The target is a Rieske domain-containing protein from Gemmataceae.

Target sequence: MNLAISPTRMVSVRVCRVDELPIGLGRAFEIGGQSVAIFRTRSERIFALANRCPHKGGPLADGMLAGESVVCPMHSFRFDPQDGACDQPGICAVTTYPVDVVADEVFVQMPQE

Starting binder sequence: GPRYFRISFPLEKKDHASPAEIRKRRAVLANYEVKEMLLKDGIQYVTVVDVKEGDKFPEGVEVEEVEN

Here is the predicted structure of the unmutated complex.
């Protein structure tokens, strides 16, 4: 048994249809006990992030897309939806989750618990 | 090209928005494409495109056309 490496199993969770996501805004979903913010851009990209800003816990789903950056509604810190990186030094990245769209349905890849 | 507008949302605190202020701001911004956001000295500035003549904004919210 290799105790140093335990592969994380991912499950694909169907969340909603694409047309249920407002363009430029976030929407919160409860997925496997996690609060997840999902965003739809004007270029039709779909991103999923943990719905908790690592700075002070602001709900990212209540924030905005400014261009393609996620802006936390409390302090307006910006997060890159690709890797979760914050534009402020010293602030941890937010967790991101891979998203697949199949037949206009949104699937989020979540770690199996 | 698109016309740019700055919407200014006053905040009670200098450095963060309250839950009520977040909800008020989100309701306004749902109608626009947001290009930029800046929080400075208790005012959340938001740059949007294509505010239309006759669009309504809540009390205390200011709108002005700007150059990008």
């Amino acid at each position: 048994m290799n105790l140093a490496i335990s592969p994380t199993r991912m499950v694909s969770v169907r969340v909603c249809r694409v047309d249920e996501l407002p363009i430029g805004l976030g929407r919160a979903f409860e997925i496997g006990g996690q609060s997840v913010a999902i965003f739809r851009t004007r270029s039709e990209r779909i991103f999923a992030l943990a719905n908790r800003c690592p700075h002070k816990g602001g709900p990212l789903a209540d924030g905005m897309l400014a261009g393609e950056s996620v802006v936390c509604p409390m302090h307006s810190f910006r997060f890159d939806p690709q890797d979760g990186a914050c534009d402020q030094p010293g602030i941890c990245a937010v967790t991101t989750y891979p998203v697949d769209v199949v037949a206009d349905e949104v699937f989020v890849q979540m770690p199996q618990e | 090209g698109p016309r740019y507008f700055r919407i200014s949302f006053p905040l009670e605190k200098k450095d963060h928005a309250s839950p009520a202020e977040i909800r008020k701001r989100r309701a306004v911004l749902a109608n626009y494409e947001v290009k930029e956001m800046l929080l400075k000295d208790g005012i959340q500035y938001v740059t949007v495109v294509d505010v239309k003549e006759g669009d309504k904004f809540p009390e205390g919210v200011e709108v002005e056309e700007v150059e990008n």

All structures and binding effects here are computed predictions, not measurements.

## Position 16

Is there any binding penalty from changing the binder's histidine 16 to asparagine?

Result: Yes, a predicted penalty against the starting baseline. His16 rests on target His75, whereas the variant has no reliable pose. The lost ring may have helped seat this loop.

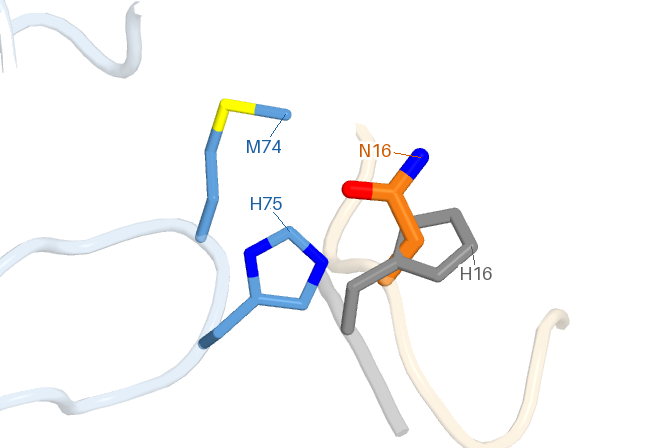
Histidine 16 to asparagine near target Met74 and His75, with old side chains gray, new ones orange and target residues blue. Each close-up shows one of several predicted models, with close polar atoms joined by dashes; the text goes by what most predictions agree on, which may be fewer bonds.

## Positions 26, 36 and 37

Do arginine 26 to serine, glutamate 36 to asparagine and methionine 37 to phenylalanine enhance affinity?

Result: No, predicted affinity is greatly diminished. In the baseline's helix, Arg26 hydrogen-bonds to the target backbone at Gly26, Ala61 and Gly63. On a binder strand, Glu36 forms a salt bridge with target Arg78, and Met37 packs against target Met64 and Val71. The variant's placement is uncertain, and no single change can be blamed.

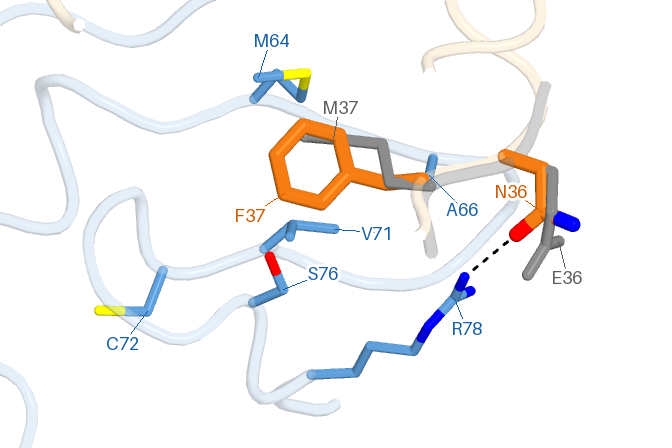
Methionine 37 to phenylalanine and glutamate 36 to asparagine, near target Met64, Val71 and Arg78.

## Positions 30, 33 and 37

Do alanine 30 to valine, glutamate 33 to tryptophan and methionine 37 to glutamate impair binding?

Result: Yes, severely, in the prediction, and no dependable pose emerges. Ala30 only grazes target Leu25, but Glu33 pairs with target Arg42. Losing that pair, or bringing a charge to Met37's hydrophobic patch, could be costly.

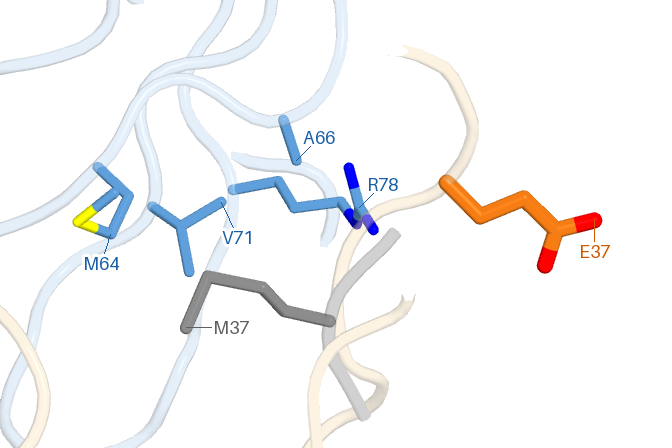
Methionine 37 to glutamate, overlaid on the baseline pose near target Met64 and Val71.

## Position 34

Does valine 34 to tyrosine carry a binding penalty?

Result: Yes, a large predicted one. Binder Val34 sits against target Ala66 and makes a backbone hydrogen bond with target Gly67. The variant cannot be placed confidently, perhaps because a ring is too bulky for this close approach.

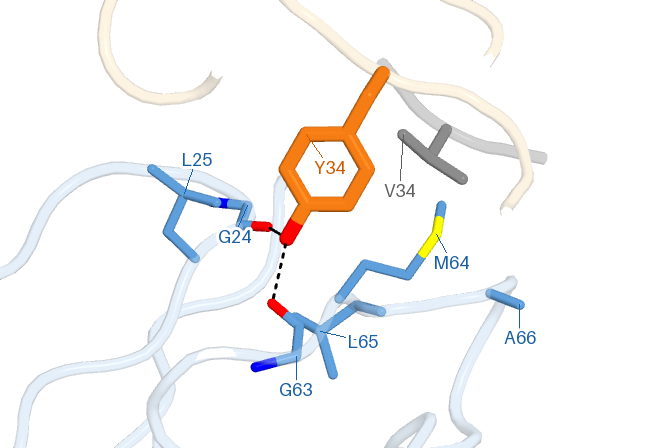
Valine 34 to tyrosine near target Leu25, Leu65 and Ala66.

## Positions 26 and 35

Does combining arginine 26 to glycine with lysine 35 to phenylalanine enhance affinity over the baseline?

Result: No, computed affinity falls sharply and the pose is unresolved. Lys35 only brushes the target, so losing Arg26's hydrogen bonds is the likelier cause. Glycine also tends to destabilize helices.

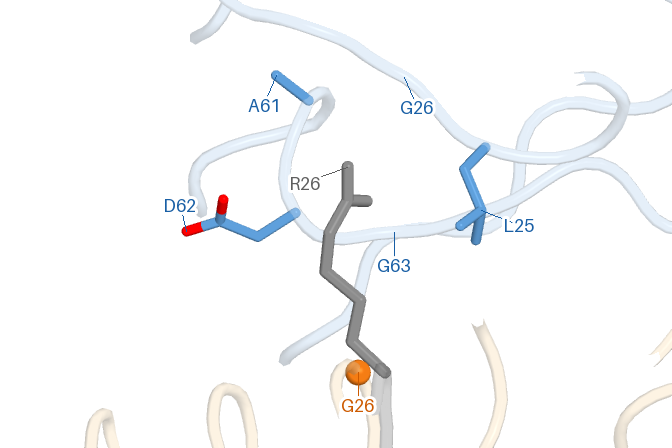
Arginine 26 to glycine near target Gly26, Ala61 and Gly63.

## Position 33

Does glutamate 33 to arginine impair binding?

Result: Yes, predicted binding is impaired. The new side chain still packs against target Arg42, but the salt bridge gives way to neighboring positive charges, which probably repel.

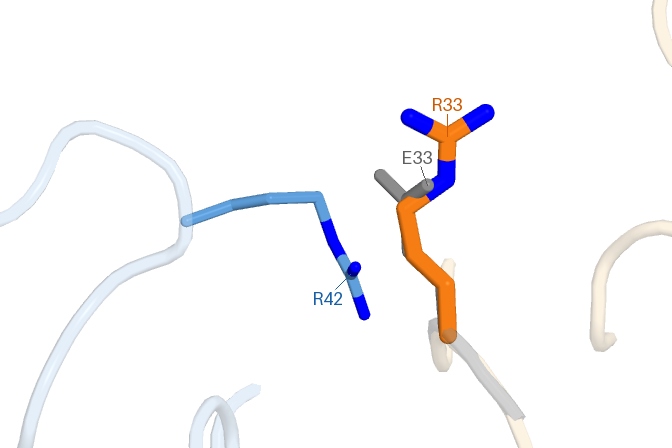
Glutamate 33 to arginine beside target Arg42.

## Position 35

Is there a binding penalty from lysine 35 to isoleucine?

Result: None; it is a predicted bonus, and Ile35 joins the baseline. Both side chains merely skim target Ala66 and Gly67, so contacts do not explain the gain. Isoleucine, branched near its backbone, may steady the binder's strand.

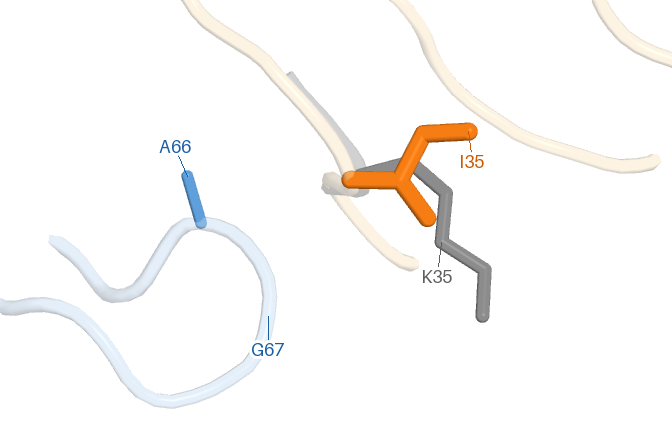
Lysine 35 to isoleucine near target Ala66 and Gly67.

## Positions 17 and 24

Does the variant with alanine 17 to proline and lysine 24 to glutamate show enhanced affinity?

Result: Yes, predicted affinity is enhanced, and both changes carry forward. Pro17 trades a backbone hydrogen bond with target Met74 for packing against it, and binder His16 now meets Met74 too. Proline may stiffen the loop. Position 24 makes no lasting contact either way, though its contribution cannot be excluded.

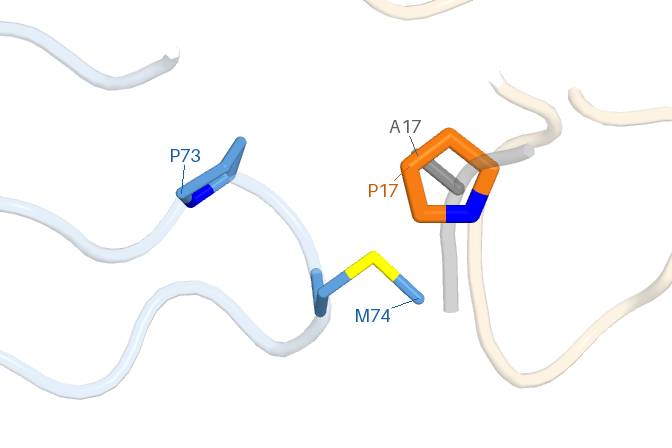
Alanine 17 to proline near target Pro73 and Met74.

## Positions 35 and 39

Do isoleucine 35 to methionine and leucine 39 to phenylalanine impair binding?

Result: Yes, modelled binding is greatly impaired. Phe39 lies against target His75 as leucine did, Met35 adds a faint touch on target Arg78, and binder Val34 gains packing with target Met64. These contacts leave the drop unexplained.

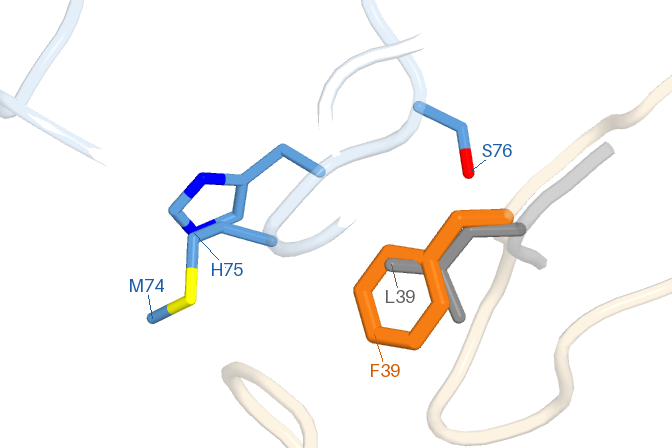
Leucine 39 to phenylalanine near target Met74, His75 and Ser76.

## Positions 26, 35 and 44

Is there a binding penalty from arginine 26 to glutamate, isoleucine 35 to valine and glutamine 44 to threonine?

Result: Yes, a heavy predicted penalty, with no trustworthy pose. Glutamate cannot donate Arg26's hydrogen bonds and may be repelled by target Asp62. That could mask any effect of Val35, which keeps isoleucine's branching, or of replacing Gln44, which bonds to target Ser76.

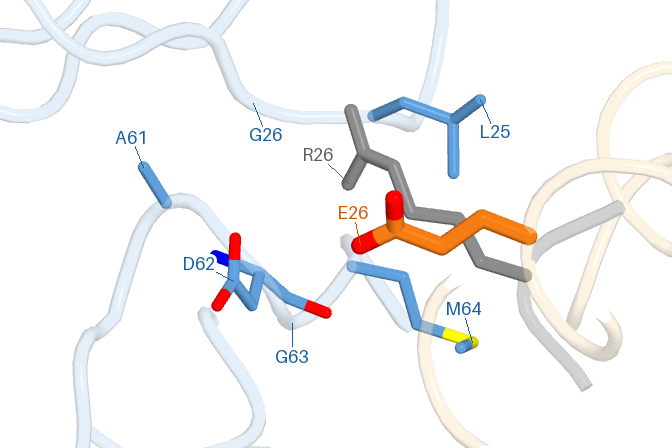
Arginine 26 to glutamate near target Gly26, Ala61, Asp62 and Gly63.

## Positions 25, 32 and 44

Do arginine 25 to glutamine, tyrosine 32 to lysine and glutamine 44 to leucine enhance affinity?

Result: Yes, computed affinity rises, and all three enter the baseline. Hydrogen bonds from binder Arg25 to target Pro73's backbone and from binder Gln44 to target Ser76 disappear, as does Tyr32's light touch on target Arg42. However, binder Pro17 gains packing with Pro73, and binder Arg26 adds a bond to target Asp62's backbone. The binder may settle better, but no one change earns the credit.

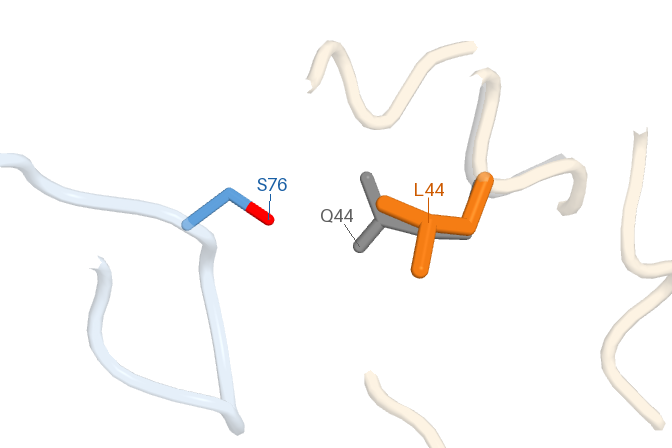
Glutamine 44 to leucine beside target Ser76.

## Positions 34 and 36

Do valine 34 to histidine and glutamate 36 to threonine impair binding?

Result: Yes, predicted binding suffers badly, and the placement is unreliable. Another ring at position 34 may crowd target Ala66, while threonine cannot form the salt bridge with target Arg78.

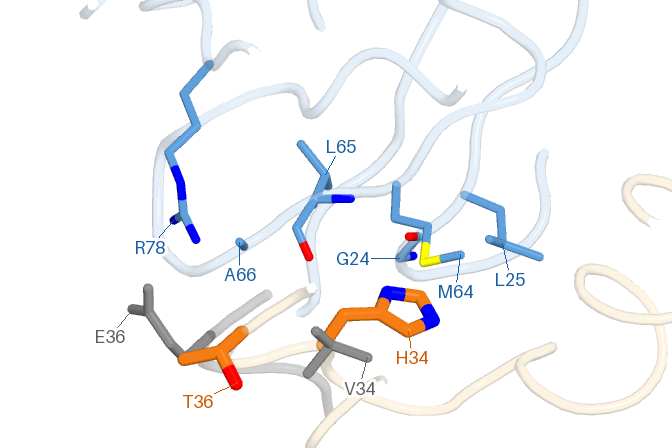
Valine 34 to histidine and glutamate 36 to threonine, near target Ala66 and Arg78.

## Positions 16, 33 and 37

Is there a binding penalty from histidine 16 to methionine, glutamate 33 to tyrosine and methionine 37 to threonine?

Result: Yes, a steep predicted one. Met16 keeps contact with target Met74, but Tyr33 meets target Arg42 without a salt bridge. The shorter Thr37 gains a hydrogen bond to target Arg78 yet loses target Met64. Contacts also shift around binder Pro17, Ile22 and Arg26. The new interactions apparently cannot repay the losses.

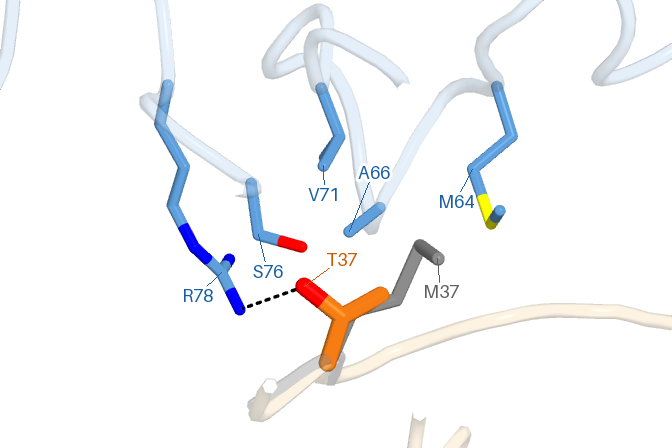
Methionine 37 to threonine near target Met64, Val71 and Arg78.

## Positions 26, 33 and 39

Do arginine 26 to alanine, glutamate 33 to proline and leucine 39 to phenylalanine enhance affinity?

Result: No, expected affinity is far lower, without a credible pose. Alanine cannot reach the target backbone as Arg26 does, and proline offers target Arg42 no charge. Phe39's share remains unknown.

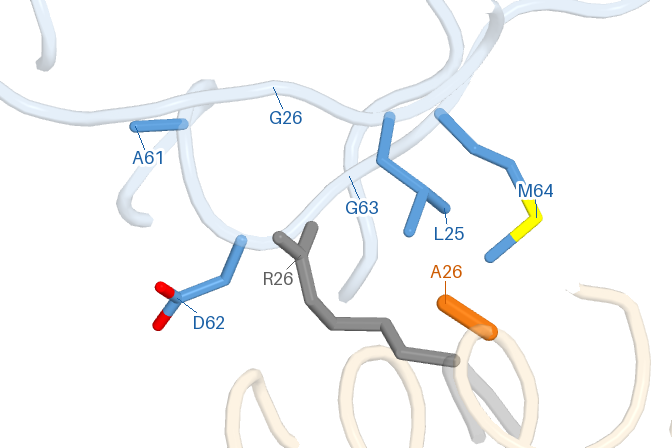
Arginine 26 to alanine, overlaid on the baseline pose near target Gly26, Ala61, Asp62 and Gly63.

## Positions 36 and 37

Do glutamate 36 to threonine and methionine 37 to leucine impair binding?

Result: Yes, predicted binding is much weaker. Leu37 preserves methionine's contacts, but Thr36 only grazes target Arg78, and binder Leu39 loses target His75. The missing salt bridge is the leading suspect, though it is not isolated.

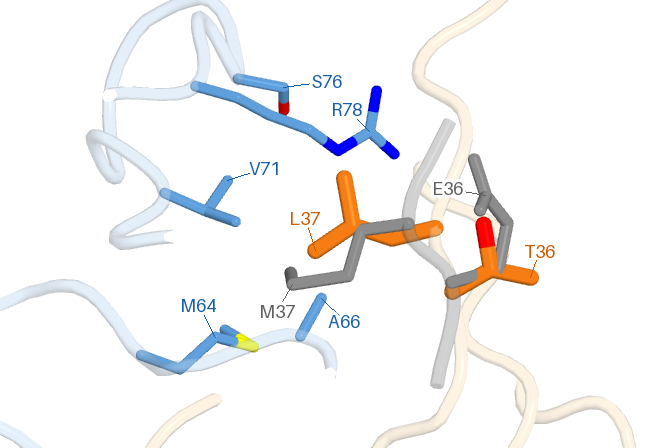
Methionine 37 to leucine and glutamate 36 to threonine, near target Met64, Val71 and Arg78.

## Position 35

Does isoleucine 35 to methionine alone carry a binding penalty?

Result: Yes, a predicted penalty. The faint contacts with target Ala66 and Gly67 persist. Methionine is hydrophobic but, like lysine, unbranched, suggesting that isoleucine helps through shape.

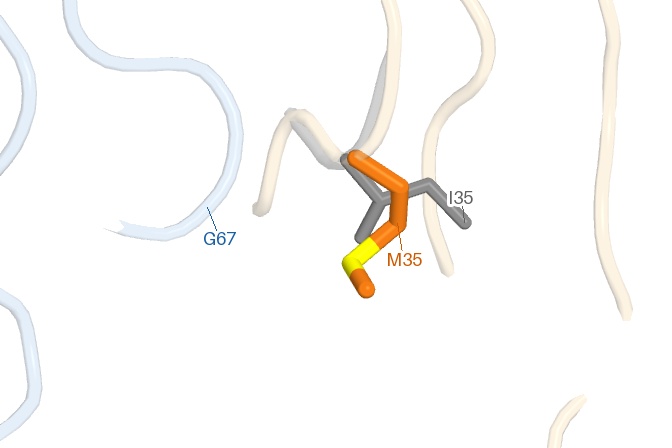
Isoleucine 35 to methionine near target Gly67.

## What the predictions favor

The best design carries Pro17, Glu24, Gln25, Lys32, Ile35 and Leu44. It has a confident modelled interface and is predicted to bind far better than the start.

Final binder sequence: GPRYFRISFPLEKKDHPSPAEIREQRAVLANKEVIEMLLKDGILYVTVVDVKEGDKFPEGVEVEEVEN

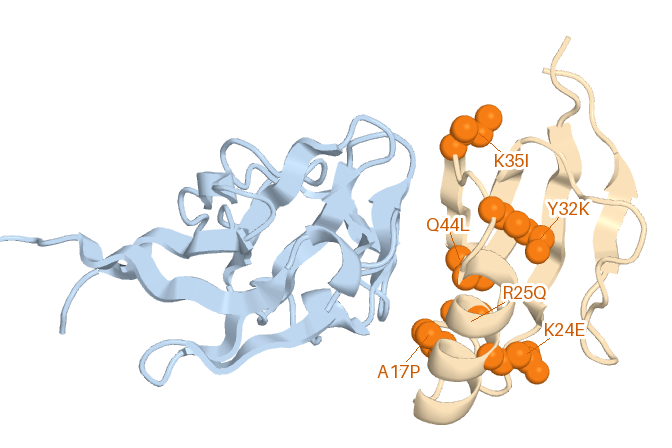
The final complex, with the target pale blue, the binder pale orange and changed side chains as orange spheres.

The predictions favor arginine at binder position 26, reaching the target backbone at Gly26 and Ala61 through Gly63, and glutamates at 33 and 36, facing target Arg42 and Arg78. They favor compact Val34 against target Ala66, with isoleucine following at 35.

Packing supplies the rest: binder Leu29 and Met37 cover target Met64, with Met37 also reaching Val71, while binder His16, Pro17, Ile22 and Leu39 cover the target loop from Pro73 to His75. The hydrogen bonds from binder positions 25 and 44 appear dispensable.

Single changes argue against asparagine at 16, positive charge at 33, a bulky ring at 34 and methionine at 35. Replacing Arg26, Glu36 or Met37 also looks risky, although that evidence comes only from combined changes.